The target is an Acidovorax DNA-binding protein with a helix-turn-helix domain, possibly shown here only in part: MTLMTLPQFRESLQAVLRSADLPALHGQMQALAQQLGFEHFVYALRVPENFTQSSILMVDGYPPGWTDHYMAQAHHAHDPVIRYCSRNILPVLWHEVPGGGPCPNARRVMGEAAEHGLRTGLSVPLHTPHGELGILSGTVSRTGRAAQADMAQVQAHAHLLATHVHEAMRRLAPMPLQPPALSPREQQVLRWAADGKTSWEISCLLHISERTANFHLHTVAQKLGVFSRQHAIARALLLGLIQPSPF

The starting design is a 69-residue minibinder: MPRVRARLRLVALTDDYLELEVDLVADTGYSQTFYLLIKPPSRDRAANRARARRISRDLARIFAAELAQ

Modelled complex:
Amino acid sequence: MTLMTLPQFRESLQAVLRSADLPALHGQMQALAQQLGFEHFVYALRVPENFTQSSILMVDGYPPGWTDHYMAQAHHAHDPVIRYCSRNILPVLWHEVPGGGPCPNARRVMGEAAEHGLRTGLSVPLHTPHGELGILSGTVSRTGRAAQADMAQVQAHAHLLATHVHEAMRRLAPMPLQPPALSPREQQVLRWAADGKTSWEISCLLHISERTANFHLHTVAQKLGVFSRQHAIARALLLGLIQPSPF
Amino acid sequence: MPRVRARLRLVALTDDYLELEVDLVADTGYSQTFYLLIKPPSRDRAANRARARRISRDLARIFAAELAQ
């Protein structure tokens, strides 16, 4: 397989990014995946709302019947690729994934994937500031060292593809992906609260009254649909609404 | 055992893909929504609807089982 030139690849990435809807995104992903040498692909995106509520968006390019079987068997619970991608940022070749060895359930997931033609592949995790986990996977039915070398050769391309697909999916998502906006003052107050400061201490740090600090914390809790400071902090961190102070 | 209600919406069915929305809500307050664009569709429209219902039931069963643990 001949590797695409950077200008050619950049053009293909722009087509992905500019997709008009999810079906168009799928078509652009199909075309680019084929140019990278993948026979099959998937992009799955988990978007949290809070710790008990989330959405899963999936654009599926897998062979007939595999996705249905995967869901029917709850394979996500034992999929060693998902486990790796949940905890790591580097692309991974499937033959290098830990847990394909001694864990019988992980071996069953990979064995059943191979029966459906998903034999050699790579996956790219994306972790965003908004608590999102995206996983792009590309696969072929060939096996052996040549197939593994082909996957290794396109890891950087697959990583860039994953980022562009993610951005397109954020724009095209059928539901709002943005949590309620916090004002700059609400963010300041909540960051200090997350750092363990009392309302009195926050009032001193920000040169406001304790009543005003409490008002902001209450407003944040209401915006986030929770009723305690502890829950407001936890949800804001989950969704990336507060972060350590910038430079 | 938590009870899970599933709401299925068949968003689009074309020659090239089947687009589904499956909203799962447990009586415990947990929820999960799936937005799936999957391939290949059947040429038979009734078969695609049956597939979508099967997926919805499987996801609901799995969600309930996970919450029971």

The site centers on a target strand running from Q53 to D60, which pairs with the binder's third strand through backbone hydrogen bonds. On one side lie the target's L22, P23, H26, P174 and M175. On the other, the binder's helix meets the target's D68, M71, A72, A74 and H76. All structures and effects on binding here are computed, not measured. Each variant is made from the running best and compared with it.

## R51Q

What happens when R51Q puts a neutral side chain in the binder's helix? Predicted affinity falls. The arginine rests against the target's D68 and forms a salt bridge with it, whereas the glutamine variant has no reliable placement. Glutamine is shorter and uncharged, so losing the ion pair is the likely cause.

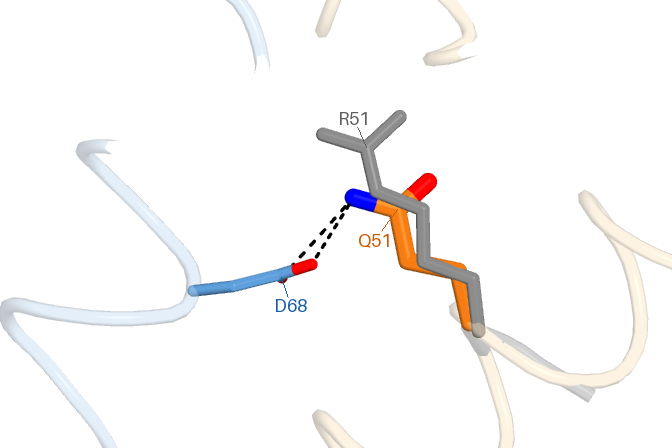
R51Q beside the target's D68, with the old side chain gray, the new one orange and target residues blue. Here and below, any dashes link polar atoms that lie close in one sampled model; only those that persist from model to model count as bonds in the text.

## D58Q

How does D58Q, farther along the helix, fare? It is predicted to impair binding. Both side chains touch the target's A72, so the local contact explains little. Elsewhere, the binder's T33 gains contact with the target's S55, but its Q32 loses a hydrogen bond to S54 and its L36 leaves M71.

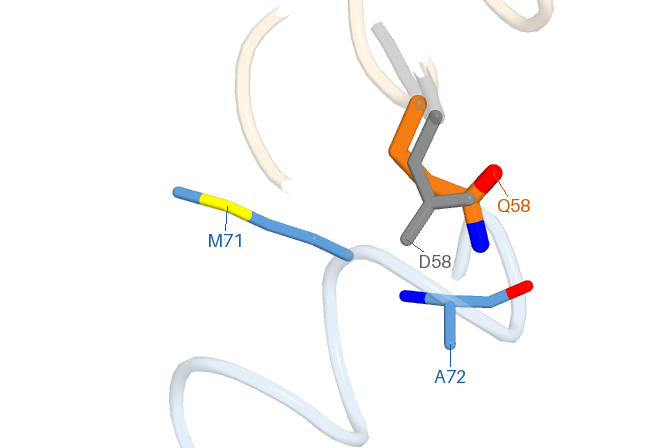
D58Q with the target's M71 and A72.

## K39A and P40G

What follows from K39A and P40G, in the loop after the binder's third strand? Predicted affinity rises, and the pair joins the running best. Before, the lysine lies against the target's H26 and the proline against P64. Now A39 makes backbone hydrogen bonds with the target's M58 and D60, while G40 only grazes H26 and D60.

The strand pairing also shifts: the binder's L37 leaves the target's P23 and bonds to I56 and M58 instead of M58 and D60. A smaller, more flexible loop may let the backbone settle against the target, though the two substitutions cannot be credited separately.

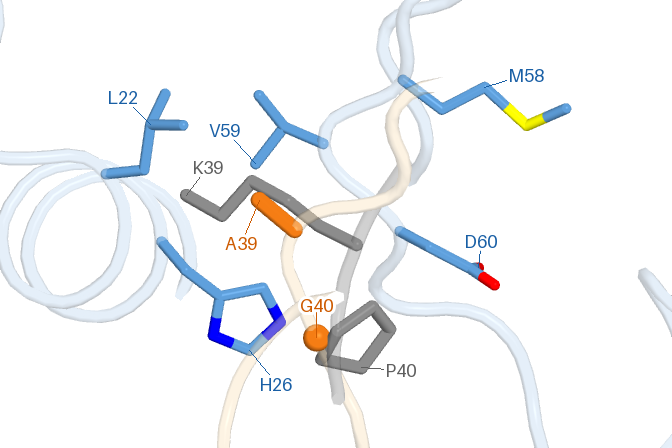
K39A and P40G near the target's H26, M58 and D60, with the old binder laid onto the new pose.

## L37W and I38Y

What do L37W and I38Y do at the end of that strand? Predicted affinity drops steeply. In the running best, L37 sits against the target's L22, L57 and P174, and I38 against D60. With the two aromatics, the binder cannot be placed with confidence. Their combined bulk may crowd the paired strands.

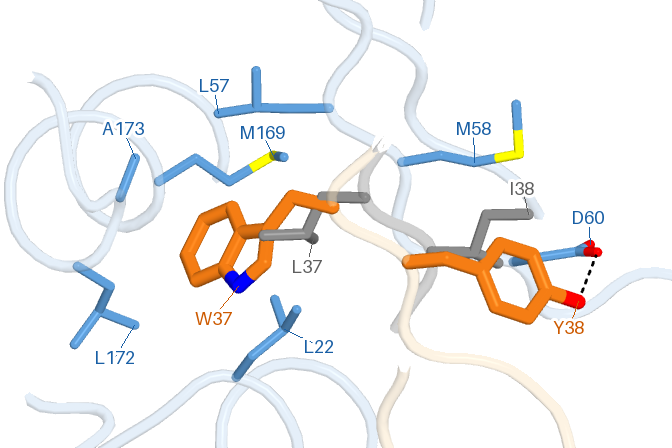
L37W and I38Y with the target's L22, L57, M58 and D60.

## D58M and I62L

How does the helix respond to D58M and I62L? Together they are predicted to impair binding. The methionine keeps the aspartate's contact with the target's A72 and adds M71. The leucine keeps A74 but gives up A72, and the binder's R61 loses its hydrogen bond to the A72 backbone. Those losses may outweigh the added nonpolar contact.

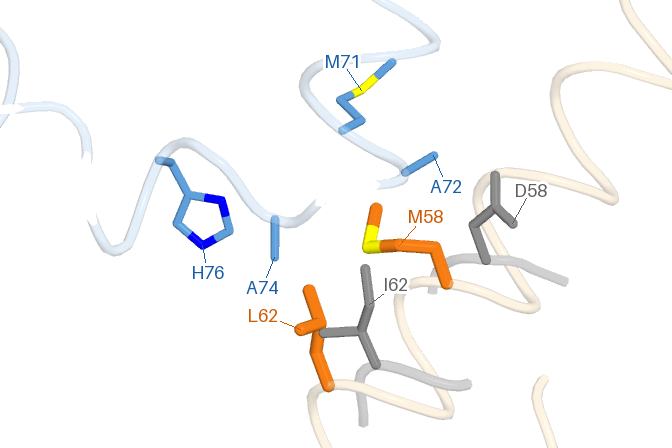
D58M and I62L facing the target's M71, A72, A74 and H76.

## D16E, F34E and Y35S

What comes of combining D16E in a loop with F34E and Y35S in the third strand? Predicted affinity falls sharply. Beforehand, the binder's D16 touches the target's P23, its F34 covers I56, and its Y35 spans S55, L57 and M175. Afterward, no dependable pose emerges. Trading two rings for polar side chains probably strips the nonpolar cover from the target's strand, although no single substitution is isolated.

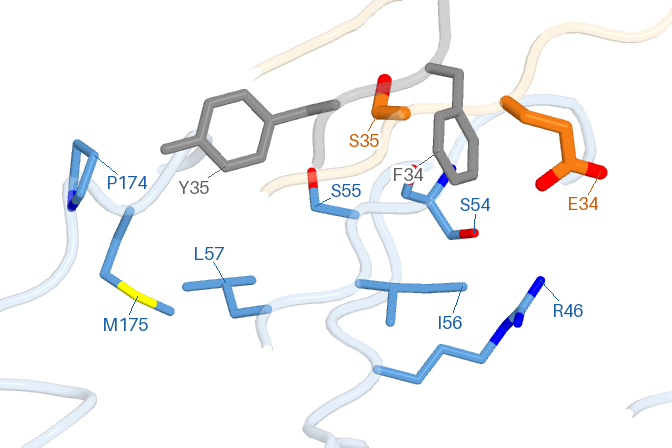
F34E and Y35S near the target's S55, I56, L57 and M175.

## Q32E, L37F and I38M

Where do Q32E, L37F and I38M, all on the third strand, take the design? They are predicted to improve binding, and all three are carried forward. The glutamate gives up the glutamine's hydrogen bond to the target's T52 backbone and merely brushes S54 and I56. F37 keeps the leucine's contact with the target's L22, trades L57 and P174 for P23, H26 and V59, and pairs with the backbone of M58 and D60.

The binder's M38 reaches the target's M58, T67 and M71, where isoleucine touches D60. Fuller nonpolar packing on both faces of the strand is a plausible reason for the gain, but the credit belongs to the set.

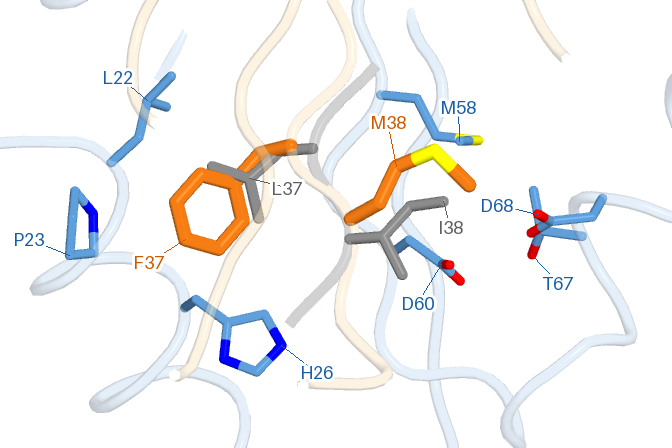
L37F and I38M among the target's L22, H26, M58, T67 and M71, with the old binder laid onto the new pose.

## L59V

What is the effect of L59V in the binder's helix? Predicted affinity declines. Valine still touches the target's M71, as leucine does, but the surrounding contacts rearrange. Among other changes, the binder's F34 gains M71, while its L36 loses M71 and its M38 loses T67. The shorter, branched side chain may support this cluster less well.

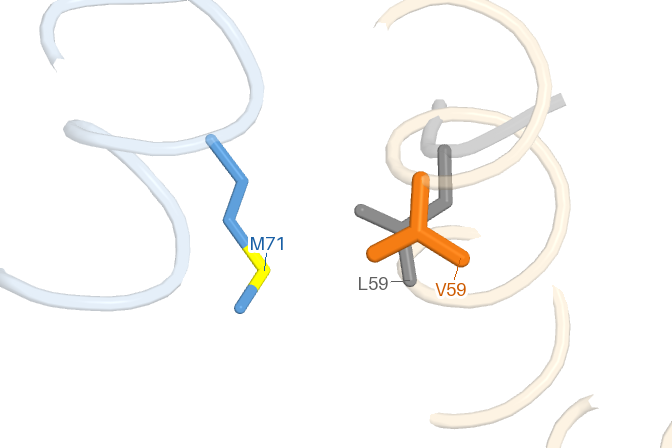
L59V beside the target's M71.

## E19R, Y35L and A39L

How do E19R in the second strand, Y35L in the third and A39L in the loop work together? They are predicted to impair binding severely, and the binder's position becomes uncertain. In the running best, E19 only skims the target's L22, and A39 skims H26 and D60. Y35, however, lies across the target's S55, L57, P174 and M175. Losing that broad ring is the leading suspect, though the new charge or the bulkier loop could contribute.

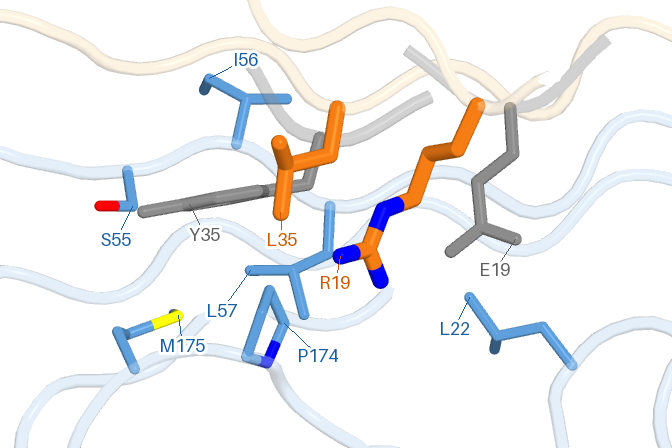
E19R and Y35L near the target's L22, L57, P174 and M175, with the variant laid onto the earlier design's pose.

## Y30F and L36Q

What results from Y30F and L36Q on the third strand? Predicted affinity plunges, with no trustworthy pose. Before the change, the binder's Y30 leans on the target's T52, and its L36 nestles against M58 and M71. Phenylalanine removes only a hydroxyl, whereas glutamine brings a polar amide to two methionines, which seems the greater disturbance.

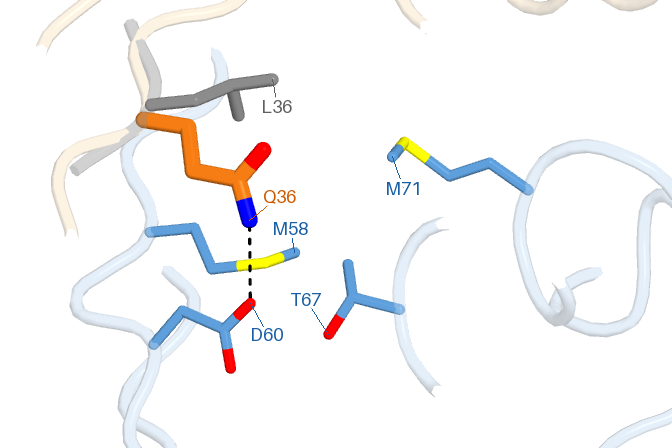
L36Q with the target's M58, D60, T67 and M71.

## D58V

What does D58V do to the helix's fit? It is predicted to impair binding. Valine adds the target's M71 to the aspartate's contact with A72, but the binder's L36 loses M71 and its I62 loses A72. Glutamine, methionine and valine here have each appeared in a lower-ranked variant, and the contacts do not reveal why aspartate is preferred.

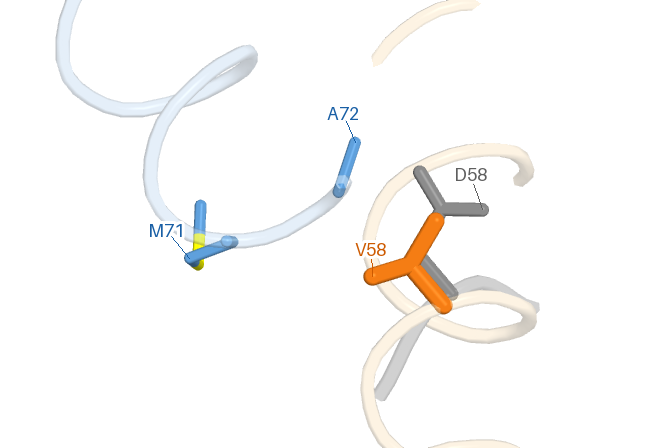
D58V against the target's M71 and A72.

## F37M

How does F37M compare with the running best? Predicted affinity rises, and the methionine is kept. It preserves the phenylalanine's backbone pairing and its contacts with the target's L22 and V59, while exchanging P23 and H26 for M58. The binder's R51 also gains contact with the target's D68. A flexible nonpolar chain may fit along the target's strand more comfortably than a rigid ring.

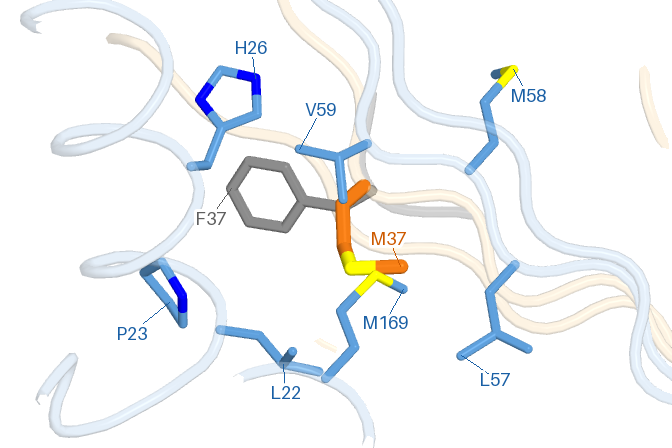
F37M among the target's L22, P23, H26, M58 and V59.

## Y30F and A39K

What happens when Y30F is paired with A39K? Predicted affinity falls. F30 touches the target's T52 just as tyrosine does. Lysine, like alanine, bonds to the target's D60 through its backbone, and it also reaches G61. Yet the binder's M37 loses its packing against the target's M58, its R51 against D68 and its I62 against A72. The longer loop residue may nudge the binder aside, though the missing hydroxyl could also matter.

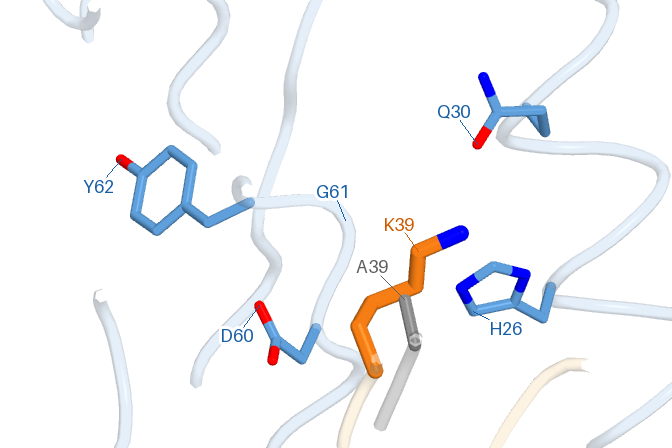
A39K near the target's H26, D60, G61 and Y62.

## Y30F and L36Q

What do Y30F and L36Q do now that the binder carries M37? Again they are predicted to impair binding greatly. The binder's Y30 starts out on the target's T52 and its L36 on M58 and M71, but the variant finds no convincing pose. Since Y30F retains a pose alongside A39K, suspicion falls mainly on L36Q.

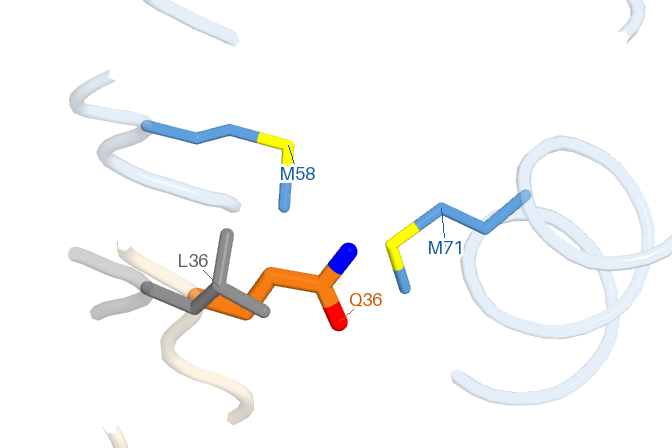
L36Q by the target's M58 and M71, with the variant laid onto the earlier design's pose.

## M37N and A39G

How do M37N and A39G change the picture? Predicted affinity falls a long way. Both positions keep their backbone hydrogen bonds, and asparagine still touches the target's V59 and even bonds to H26. But it loses the methionine's packing against the target's L22 and M58, and the binder's R51 slips from D68. A new hydrogen bond apparently cannot replace nonpolar packing, and glycine may also loosen the loop.

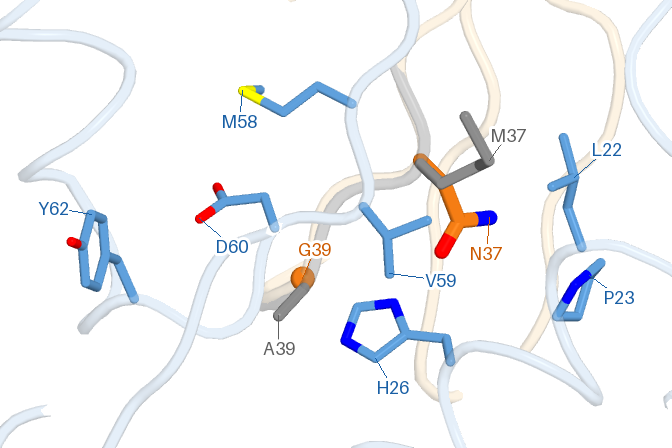
M37N and A39G with the target's L22, H26, M58, V59 and D60.

## The overall best design

The best design differs from the start by Q32E, L37M, I38M, K39A and P40G: MPRVRARLRLVALTDDYLELEVDLVADTGYSETFYLMMAGPSRDRAANRARARRISRDLARIFAAELAQ

Its modelled interface is confident, and its predicted binding is far better than the starting design's.

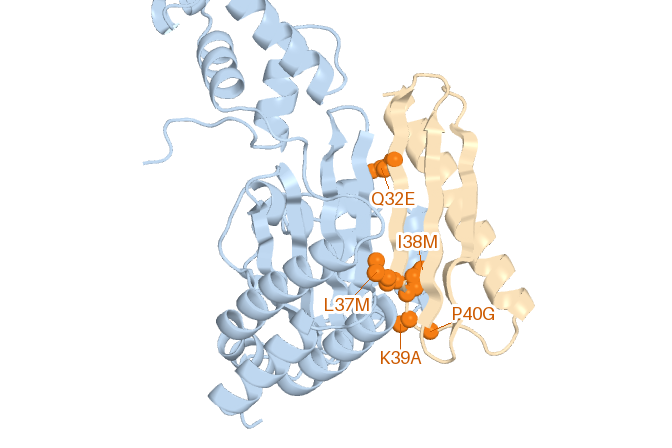
The whole final complex, with the target pale blue, the binder pale orange and side chains that differ from the start as orange spheres.

## What this target wants

The predictions favor a binder strand whose backbone pairs with the target from T52 to D60, with nonpolar side chains on both faces. The binder's F34 covers the target's I56, its Y35 spans L57, P174 and M175, and its L36 meets M58 and M71. At binder position 37, methionine does best against the target's L22, M58 and V59. Methionine at 38 and a small alanine-glycine pair at 39 and 40 are also favored, though they arrive in combined substitutions.

On the binder's helix, the predictions favor arginine at 51 for the target's D68, leucine at 59 for M71, and keeping D58 and I62 by A72. They argue against polar replacements at binder positions 34 to 37, removing the ring at 35, pairing large aromatics at 37 and 38, and enlarging residue 39, although the evidence for each comes from variants with several changes.